A nanobody against a grapevine glutaredoxin, swap by swap

The surface covered by this nanobody ran from the Cys-Pro-Tyr-Cys motif of a glutaredoxin domain-containing protein from Vitis across neighboring loops and helix ends, mixing exposed aromatic rings with charged side chains. The structures, like every effect on binding below, came from computational prediction and were never measured.

Target sequence: MKCGITLTLFVLTASLCLPSSAAADHSSSDAAADFVKKTISSHKIAIFSKSYCPYCKRAKAVFKELNQVPYVVELDQREDGWNIQDALSGMVGRRTVPQVFINGKHIGGSDDTVEAYQSGDLAKLLGIAEEDSDDL

Starting nanobody: QVQLQESGGGLVQAGGSLRLSCAASGSLSSITVMGWYRQAPGKQRELVAAILYDGDTKYANSVKGRFTISRDNAANTVYLQMNSLKPEDTAVYYCNVDDDEGGTSYIEYWGQGTQVTVSS

Modelled complex:
Amino acid sequence: MKCGITLTLFVLTASLCLPSSAAADHSSSDAAADFVKKTISSHKIAIFSKSYCPYCKRAKAVFKELNQVPYVVELDQREDGWNIQDALSGMVGRRTVPQVFINGKHIGGSDDTVEAYQSGDLAKLLGIAEEDSDDL
Amino acid sequence: QVQLQESGGGLVQAGGSLRLSCAASGSLSSITVMGWYRQAPGKQRELVAAILYDGDTKYANSVKGRFTISRDNAANTVYLQMNSLKPEDTAVYYCNVDDDEGGTSYIEYWGQGTQVTVSS
């Protein structure tokens, strides 16, 4: 099926001529975006990470200190890791690691996680906050 | 700012060898990770190999024993020696660097890619 002029009416003529490669690329991109959305919505704490990244280790250490176990996606250890990071960057506007989510809310990176921890906001988001006045 | 320049791609017959090089302009930190990805038409971009500043390496299973990554920290250059090439190794190969951004995150840099074509 060659690119013909039979349906010159619409911008969508490319979809009639070359469906397989474009469909495969869109399918892979959609799958990565779906994975990111499901990961964020399905886990109390989600961290998109690279195993060799010291800032990713710092973010994980915050949750360890709170006796919390995050769901960690190590992008460097997955065959689809590039596609996942590409989809994630479209959602958060940055192509950096780590990226931390709690209860579906984007916390940010390592510095944002540490700041939220130090302010007590992280514990509140996690539902483990002891009132600061109780501990005074 | 880091800019990456790949070289060494080309056409080679199955069973042959190629060596890719990628030079980074600018300064890289002591925690950089350099590597190679590849993308065949209609496929996802995939990791081929990575090397840490201290020389630790990681390889995709499909290239273990055939490909060797190395780096020259003084030259800010990463290499990929590709031996026993197969037609399925045909792809655009991209140089990749993860490096420190502001002491808080890793940011990635990419080269423009170099074509490797393995004929049967």
């Amino acid at each position: 099926m060659k690119c013909g002029i039979t349906l010159t009416l619409f911008v969508l003529t490319a979809s009639l001529c070359l469906p397989s490669s474009a469909a495969a690329d869109h399918s892979s991109s959609d799958a990565a975006a779906d994975f990111v959305k499901k990961t964020i919505s399905s886990h109390k704490i989600a961290i998109f990470s690279k195993s060799y990244c010291p800032y990713c280790k710092r973010a994980k250490a915050v949750f360890k200190e709170l006796n919390q176990v995050p769901y960690v996606v190590e992008l460097d250890q997955r065959e689809d890791g590039w596609n996942i990071q590409d989809a994630l960057s479209g959602m958060v506007g940055r192509r950096t690691v780590p990226q931390v989510f709690i209860n579906g809310k984007h916390i940010g990176g390592s510095d944002d996680t540490v700041e939220a921890y130090q302010s007590g906001d992280l514990a509140k988001l996690l539902g483990i906050a002891e009132e600061d006045s109780d501990d005074l | 700012q880091v800019q990456l320049q790949e070289s060494g791609g080309g056409l080679v017959q199955a069973g042959g060898s190629l060596r890719l090089s990628c030079a980074a302009s600018g300064s890289l930190s002591s925690i950089t990770v350099m590597g190679w990805y590849r993308q065949a038409p209609g496929k996802q971009r995939e990791l081929v190999a990575a090397i840490l500043y201290d020389g630790d390496t990681k390889y995709a299973n499909s290239v273990k024993g055939r490909f060797t990554i190395s780096r020259d920290n003084a030259a800010n250059t990463v290499y990929l020696q590709m031996n026993s090439l197969k037609p399925e190794d045909t792809a655009v190969y991209y140089c990749n660097v993860d490096d420190d951004e502001g002491g808080t995150s890793y940011i990635e840099y990419w080269g423009q890619g170099t074509q490797v074509t393995v004929s049967s």

Numbering is sequential along each chain, with no antibody scheme. At the start, the binder's CDR3 lay along target Tyr52 to Tyr55 and Arg94 to Val97. CDR1 and CDR2 also met the first stretch, while the framework covered target Trp82. All swaps were in the binder, and each variant was compared with the running best, initially the starting nanobody.

1. T104P, in CDR3, was predicted to diminish binding sharply. Binder Thr104 had rested against target Asp111, but with proline the complex could not be modelled reliably. Proline lacks a backbone NH and restricts the chain, so it may have prevented the turn this loop needed. The swap was dropped.

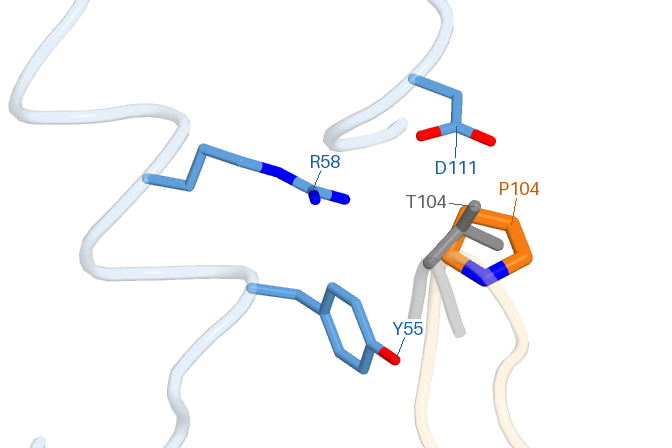
T104P near target Tyr55, Arg58 and Asp111, with the old side chain gray, the new one orange and target residues blue. Only one of the repeated predictions is pictured each time, with dashes for its possible hydrogen bonds; a bond that most other predictions lack is treated as absent in the text.

2. With T104K, computed binding went down. The lysine touched target Asp111 as threonine had, but formed no salt bridge with it. A long, flexible side chain apparently brought a cost without any return from its charge, and the starting design remained the running best.

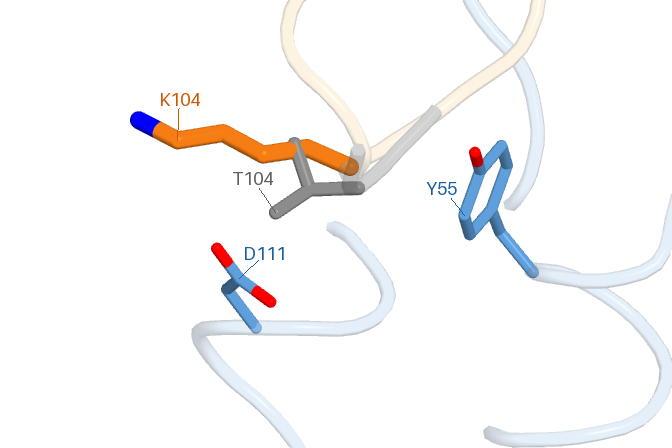
T104K beside target Tyr55 and Asp111.

3. L52V/S105G/Y106I was strongly disfavored by the calculation and was discarded. Previously, binder Leu52 in CDR2 had leaned on target Tyr52, and Ser105 in CDR3 on target Thr96. Binder Tyr106 had covered target Tyr52 through Tyr55 while hydrogen bonding, backbone to backbone, with Val97. All three side chains shrank at once, but without a trustworthy model of the complex, no single swap could be blamed.

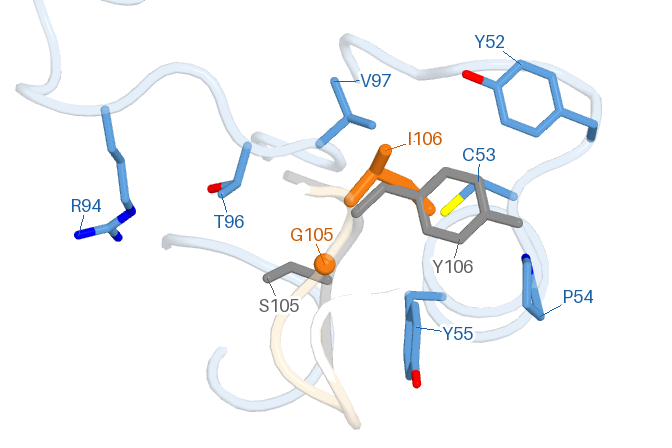
Y106I and S105G among target Tyr52, Cys53, Pro54, Tyr55, Thr96 and Val97.

4. S105G/E108D, both in CDR3, was predicted to boost binding. Binder Gly105 gave up serine's contact with target Thr96 and only grazed Tyr55, Val97 and Pro98. Binder Glu108 had formed salt bridges with target Lys50 and Arg95, whereas the shorter aspartate paired with Arg95 alone. Meanwhile, binder Glu101 gained contact with target Thr96, and Ile107 with Arg95. The loop may have settled more comfortably, though the credit could not be divided between the swaps. This became the running best.

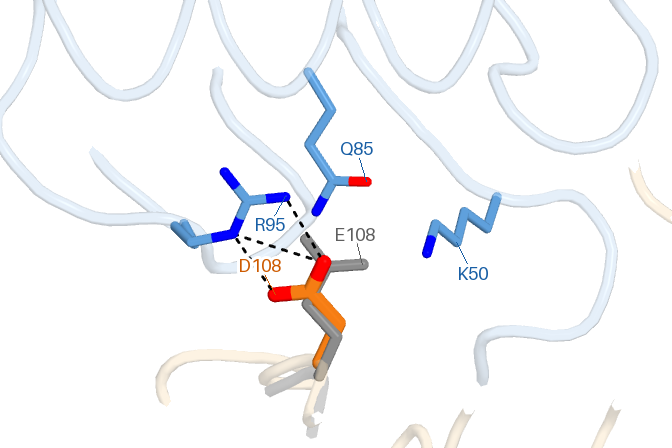
E108D with target Lys50, Gln85 and Arg95.

5. D100Y, in CDR3, made predicted affinity decrease steeply. Binder Asp100 had both touched target Tyr55 and hydrogen bonded to it, and the tyrosine kept only the touch. A carboxylate is a good acceptor for a phenolic hydroxyl, and ring contact seemed a poor substitute. Asp100 stayed.

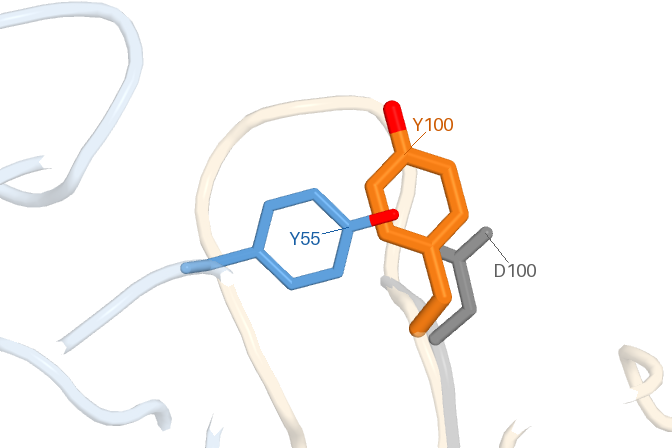
D100Y next to target Tyr55.

6. G103Y/Y106R/D108Q was predicted to destabilize the complex severely, and no dependable binding mode emerged. Binder Gly103 had hydrogen bonded through its backbone to target Arg58 and Asp111, Tyr106 had covered the cysteine motif, and Asp108 had paired with target Arg95. Crowding the turn, putting a charge on a largely nonpolar patch or neutralizing the acid could each have done harm. None was kept.

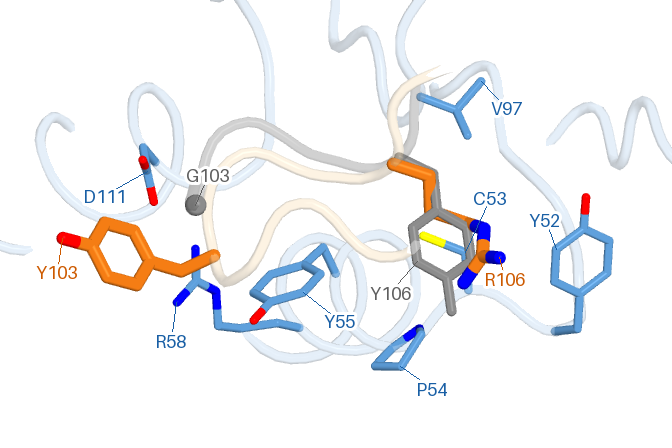
Y106R and G103Y near target Tyr52, Cys53, Pro54, Tyr55, Arg58 and Asp111.

7. T104S/G105S left computed binding essentially unchanged. Binder Thr104 had by now made a backbone hydrogen bond with target Ser110, while the serine replacing it lay against Asp111. Binder Ser105 recovered the contact with target Thr96 that glycine lacked, and Glu101 lost its own. Small residues here seemed to trade contacts evenly, so the running best stood.

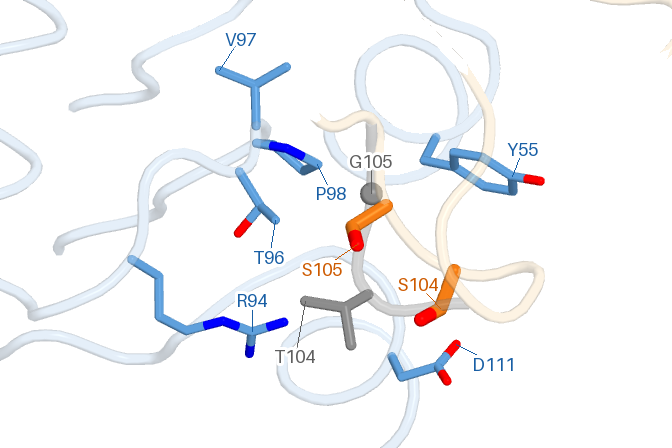
T104S and G105S with target Tyr55, Thr96, Val97, Pro98 and Asp111.

8. For E101Y, in CDR3, predicted affinity increased. Both side chains lay against target Thr96, so the contacts alone did not explain the gain. The glutamate's original salt bridge to target Arg94 was already gone, and a ring may have covered the threonine better than an unpaired charge. Tyr101 joined the running best.

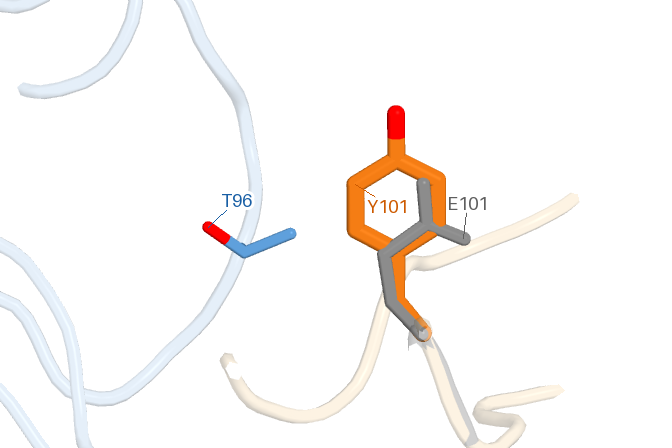
E101Y against target Thr96.

9. L52V/K58I/Y106I was predicted to stabilize the complex. Binder Val52 kept leucine's contact with target Tyr52. Also in CDR2, binder Lys58 had held target Asp76 by a salt bridge and a backbone hydrogen bond, whereas isoleucine met target Tyr52 instead. Binder Ile106 lost tyrosine's contact with target Pro54, but retained Tyr52, Cys53, Tyr55 and the backbone bond to Val97, against which it now also nestled.

Elsewhere, binder Ile31 gained contact with target Pro54, and binder Tyr53 hydrogen bonded to the backbone of target Tyr52. Against that, binder Thr104 lost a hydrogen bond to target Asp111, and binder Glu46 approached the like-charged target Glu79. A nonpolar cluster around target Tyr52 plausibly outweighed these costs, and all three swaps were carried forward. L52V and Y106I had also been in variant 3, so their effect evidently depended on the surrounding residues.

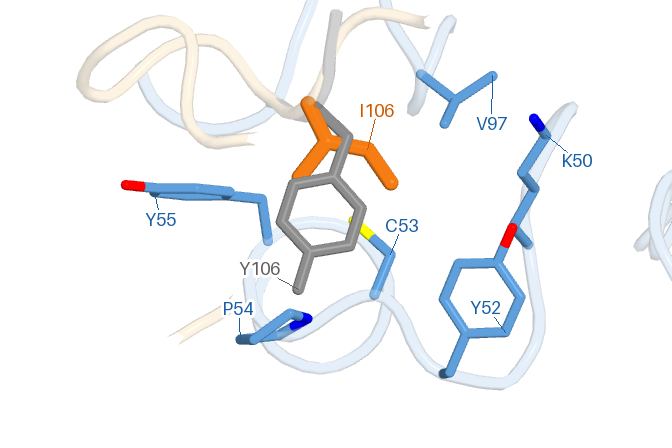
Y106I among target Lys50, Tyr52, Cys53, Pro54, Tyr55 and Val97.

10. T104H sent computed binding far down. Histidine preserved threonine's backbone hydrogen bond with target Ser110, but binder Gln44 lost touch with target Asn83, and Ile106 with target Tyr52. The bulkier ring may have shifted the whole nanobody, which fitted the earlier hints that this position suited small, non-proline residues. Threonine was retained.

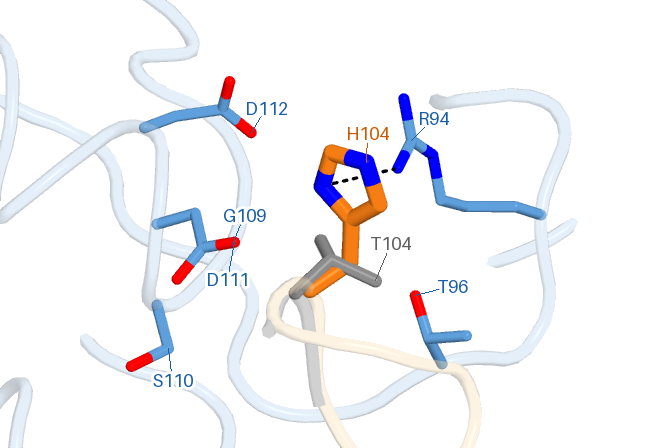
T104H near target Thr96, Gly109, Ser110, Asp111 and Asp112.

11. D98L/I106M/D108L, all in CDR3, was predicted to diminish binding drastically. Binder Asp98 had formed a salt bridge with target Lys50 and a hydrogen bond with Tyr52, Ile106 had sat on the motif, and Asp108 had paired with target Arg95. The variant gave no credible docked structure and was set aside. Leaving those basic residues without acidic partners was a plausible cause, although methionine's part was not separable.

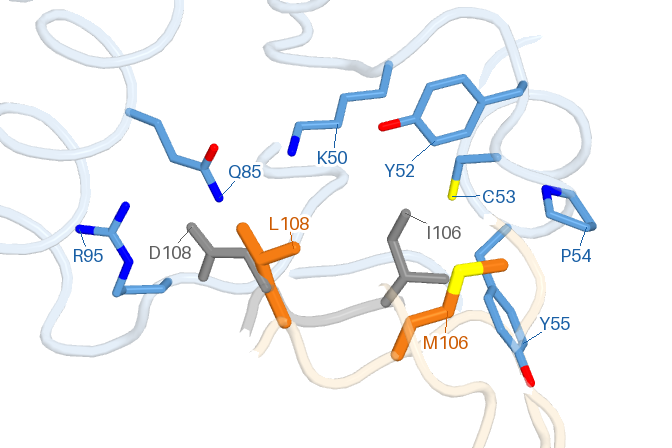
I106M and D108L, laid onto the earlier design's pose, with target Lys50, Tyr52, Cys53, Tyr55 and Arg95.

12. D108E was heavily disfavored by the calculation. Binder Asp108 had paired with target Arg95, and with one extra methylene the model no longer settled on a reliable complex. Glutamate had been accommodated in the starting design, so its length was probably a problem only in the remodelled interface. Notably, variant 3 had also combined it with Val52, Gly105 and Ile106. Aspartate stayed.

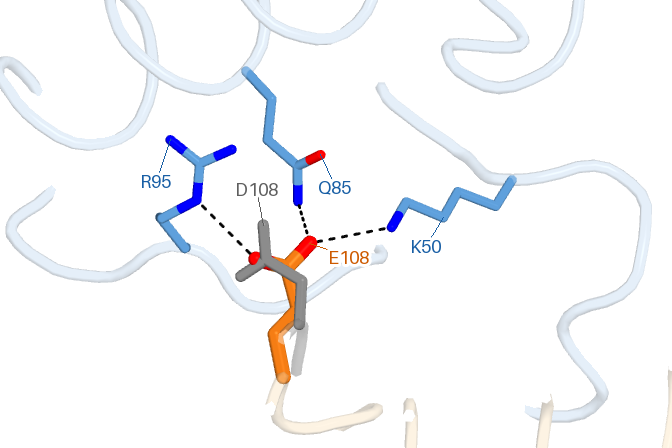
D108E with target Lys50, Gln85 and Arg95.

13. With Y53L, in CDR2, predicted affinity decreased greatly. Binder Tyr53 had lain on target Pro54 and hydrogen bonded to the backbone of target Tyr52, while leucine made no lasting contact. Binder Ile31 also came away from target Pro54 and Tyr55, and Asp98 lost its packing against Tyr52. Aromatic rings sit well on proline, and this one may have braced its neighbors. The swap was rejected.

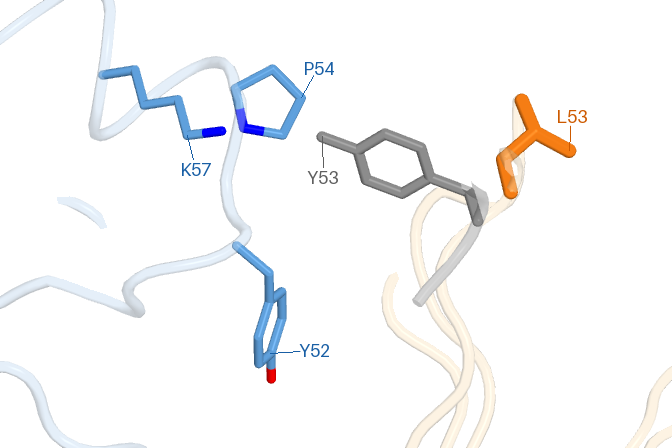
Y53L near target Tyr52, Pro54 and Lys57.

14. D100F/G102F/G103Q, at the CDR3 tip, was predicted to destabilize the complex substantially. Binder Phe100 touched target Pro54 in place of aspartate's hydrogen bond to Tyr55. Phe102 merely brushed target Tyr55, losing glycine's backbone bond to it. Gln103 kept glycine's backbone bonds with target Arg58 and Asp111 and added contact with the latter. Binder Ile31 left target Pro54 and Tyr55, and the Glu46 approach to target Glu79 disappeared. Lost hydrogen bonding to Tyr55 echoed variant 5, though no swap was isolated, and the running best held.

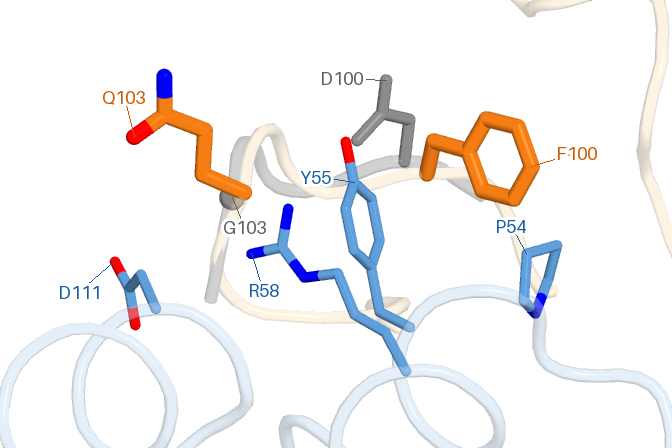
G103Q and D100F with target Pro54, Tyr55, Arg58 and Asp111.

15. Y53W made little difference to predicted affinity. Tryptophan stayed on target Pro54 but lacked tyrosine's hydrogen bond to the target Tyr52 backbone, and binder Ile31 lost contact with target Tyr55. Taken with the leucine result, this suggested that the aromatic face mattered more than the hydroxyl. Tyr53 was kept.

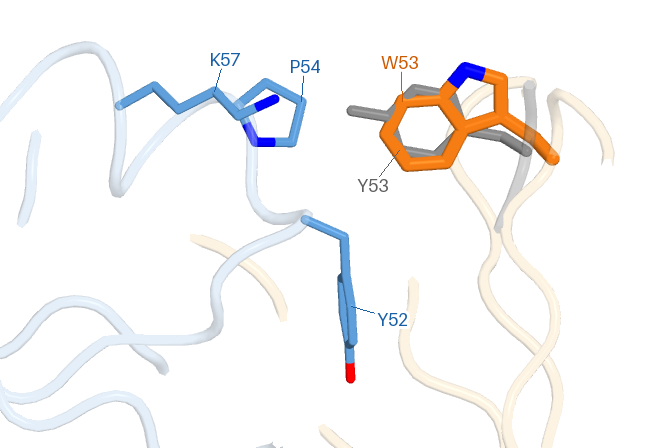
Y53W near target Tyr52, Pro54 and Lys57.

16. Under G103A/D108N, computed binding went down sharply, leaving no convincing model of the complex. Binder Gly103 had made backbone bonds with target Arg58 and Asp111, and Asp108 the salt bridge with Arg95. Since glutamine at 103 had preserved those backbone bonds, the lost charge at 108 was the likelier suspect, though unproven. Neither swap was adopted.

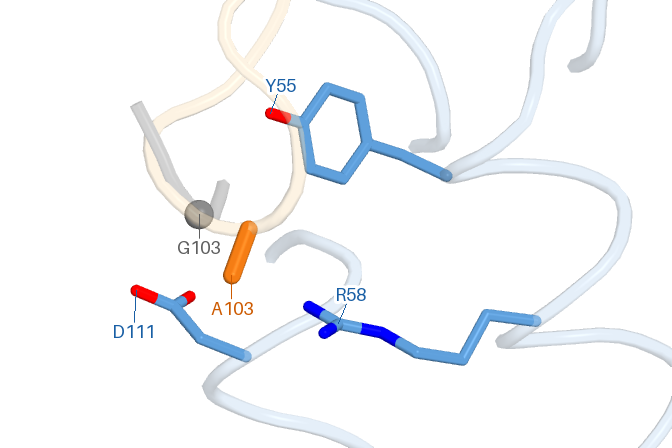
G103A, laid onto the earlier design's pose, with target Tyr55, Arg58 and Asp111.

17. G105W/I106Y/D108L was predicted to diminish binding by a wide margin. Binder Trp105 reached target Thr96 and Gly109, where glycine had made only glancing contacts nearby, and Tyr106 regained target Pro54. Leu108 traded the salt bridge for a backbone bond with target Arg95 and contact with Trp82. Although binder Thr104 gained a hydrogen bond to target Asp111, binder Tyr53 left Pro54, Tyr101 left Thr96, and Gly102 lost its bond to Tyr55. The added bulk seemingly displaced useful contacts, and the variant was dropped.

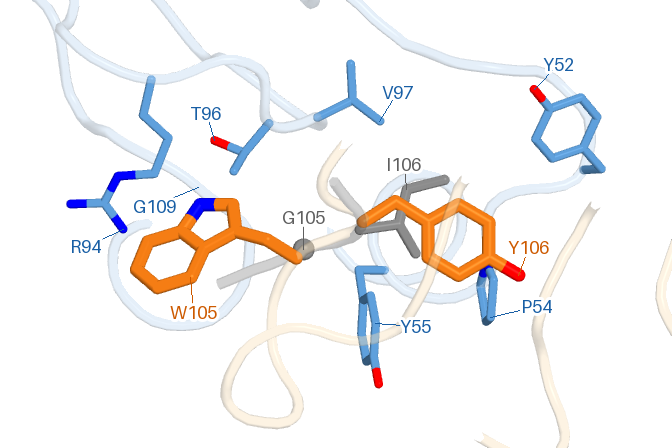
I106Y and G105W among target Tyr52, Pro54, Tyr55, Thr96, Val97 and Gly109.

The overall best was variant 9, carrying L52V/K58I/E101Y/S105G/Y106I/E108D. Its interface was modelled with confidence, and its predicted binding was far better than that of the start.

Final nanobody: QVQLQESGGGLVQAGGSLRLSCAASGSLSSITVMGWYRQAPGKQRELVAAIVYDGDTIYANSVKGRFTISRDNAANTVYLQMNSLKPEDTAVYYCNVDDDYGGTGIIDYWGQGTQVTVSS

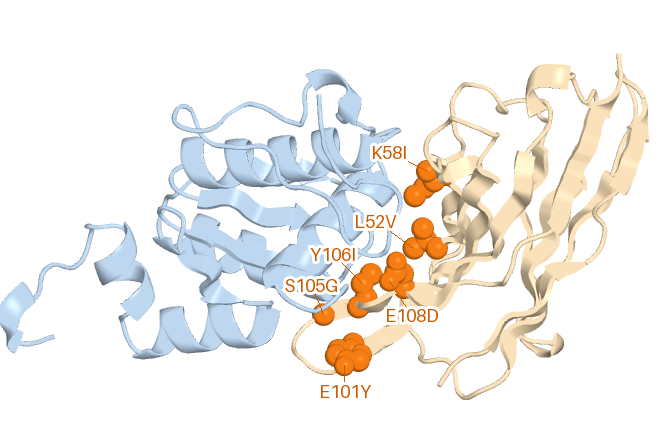
The whole final complex, with the target pale blue, the binder pale orange and side chains that differ from the start as orange spheres.

For this target, the predictions favored nonpolar cover around its Tyr52 and cysteine motif, supplied by binder Ile31, Val33, Val52, Ile58 and Ile106. They also favored an aromatic at binder position 53 on target Pro54, and tyrosine over glutamate at 101 on target Thr96. Binder Arg45 and Trp110 covered target Trp82 but were never varied.

Around that core, the calculation preferred short acids: binder Asp100 for target Tyr55, Asp108 for Arg95 and, on weaker evidence, Asp98 for Lys50. Binder positions 102 to 105 did best with small residues, with 102 to 104 bonding to the target through their backbone. The predictions argued against proline or bulk at 104, an aromatic at 100, leucine at 53 and glutamate at 108 in the finished interface. Every variant that removed the charge at 108 was also disfavored, though always alongside other swaps.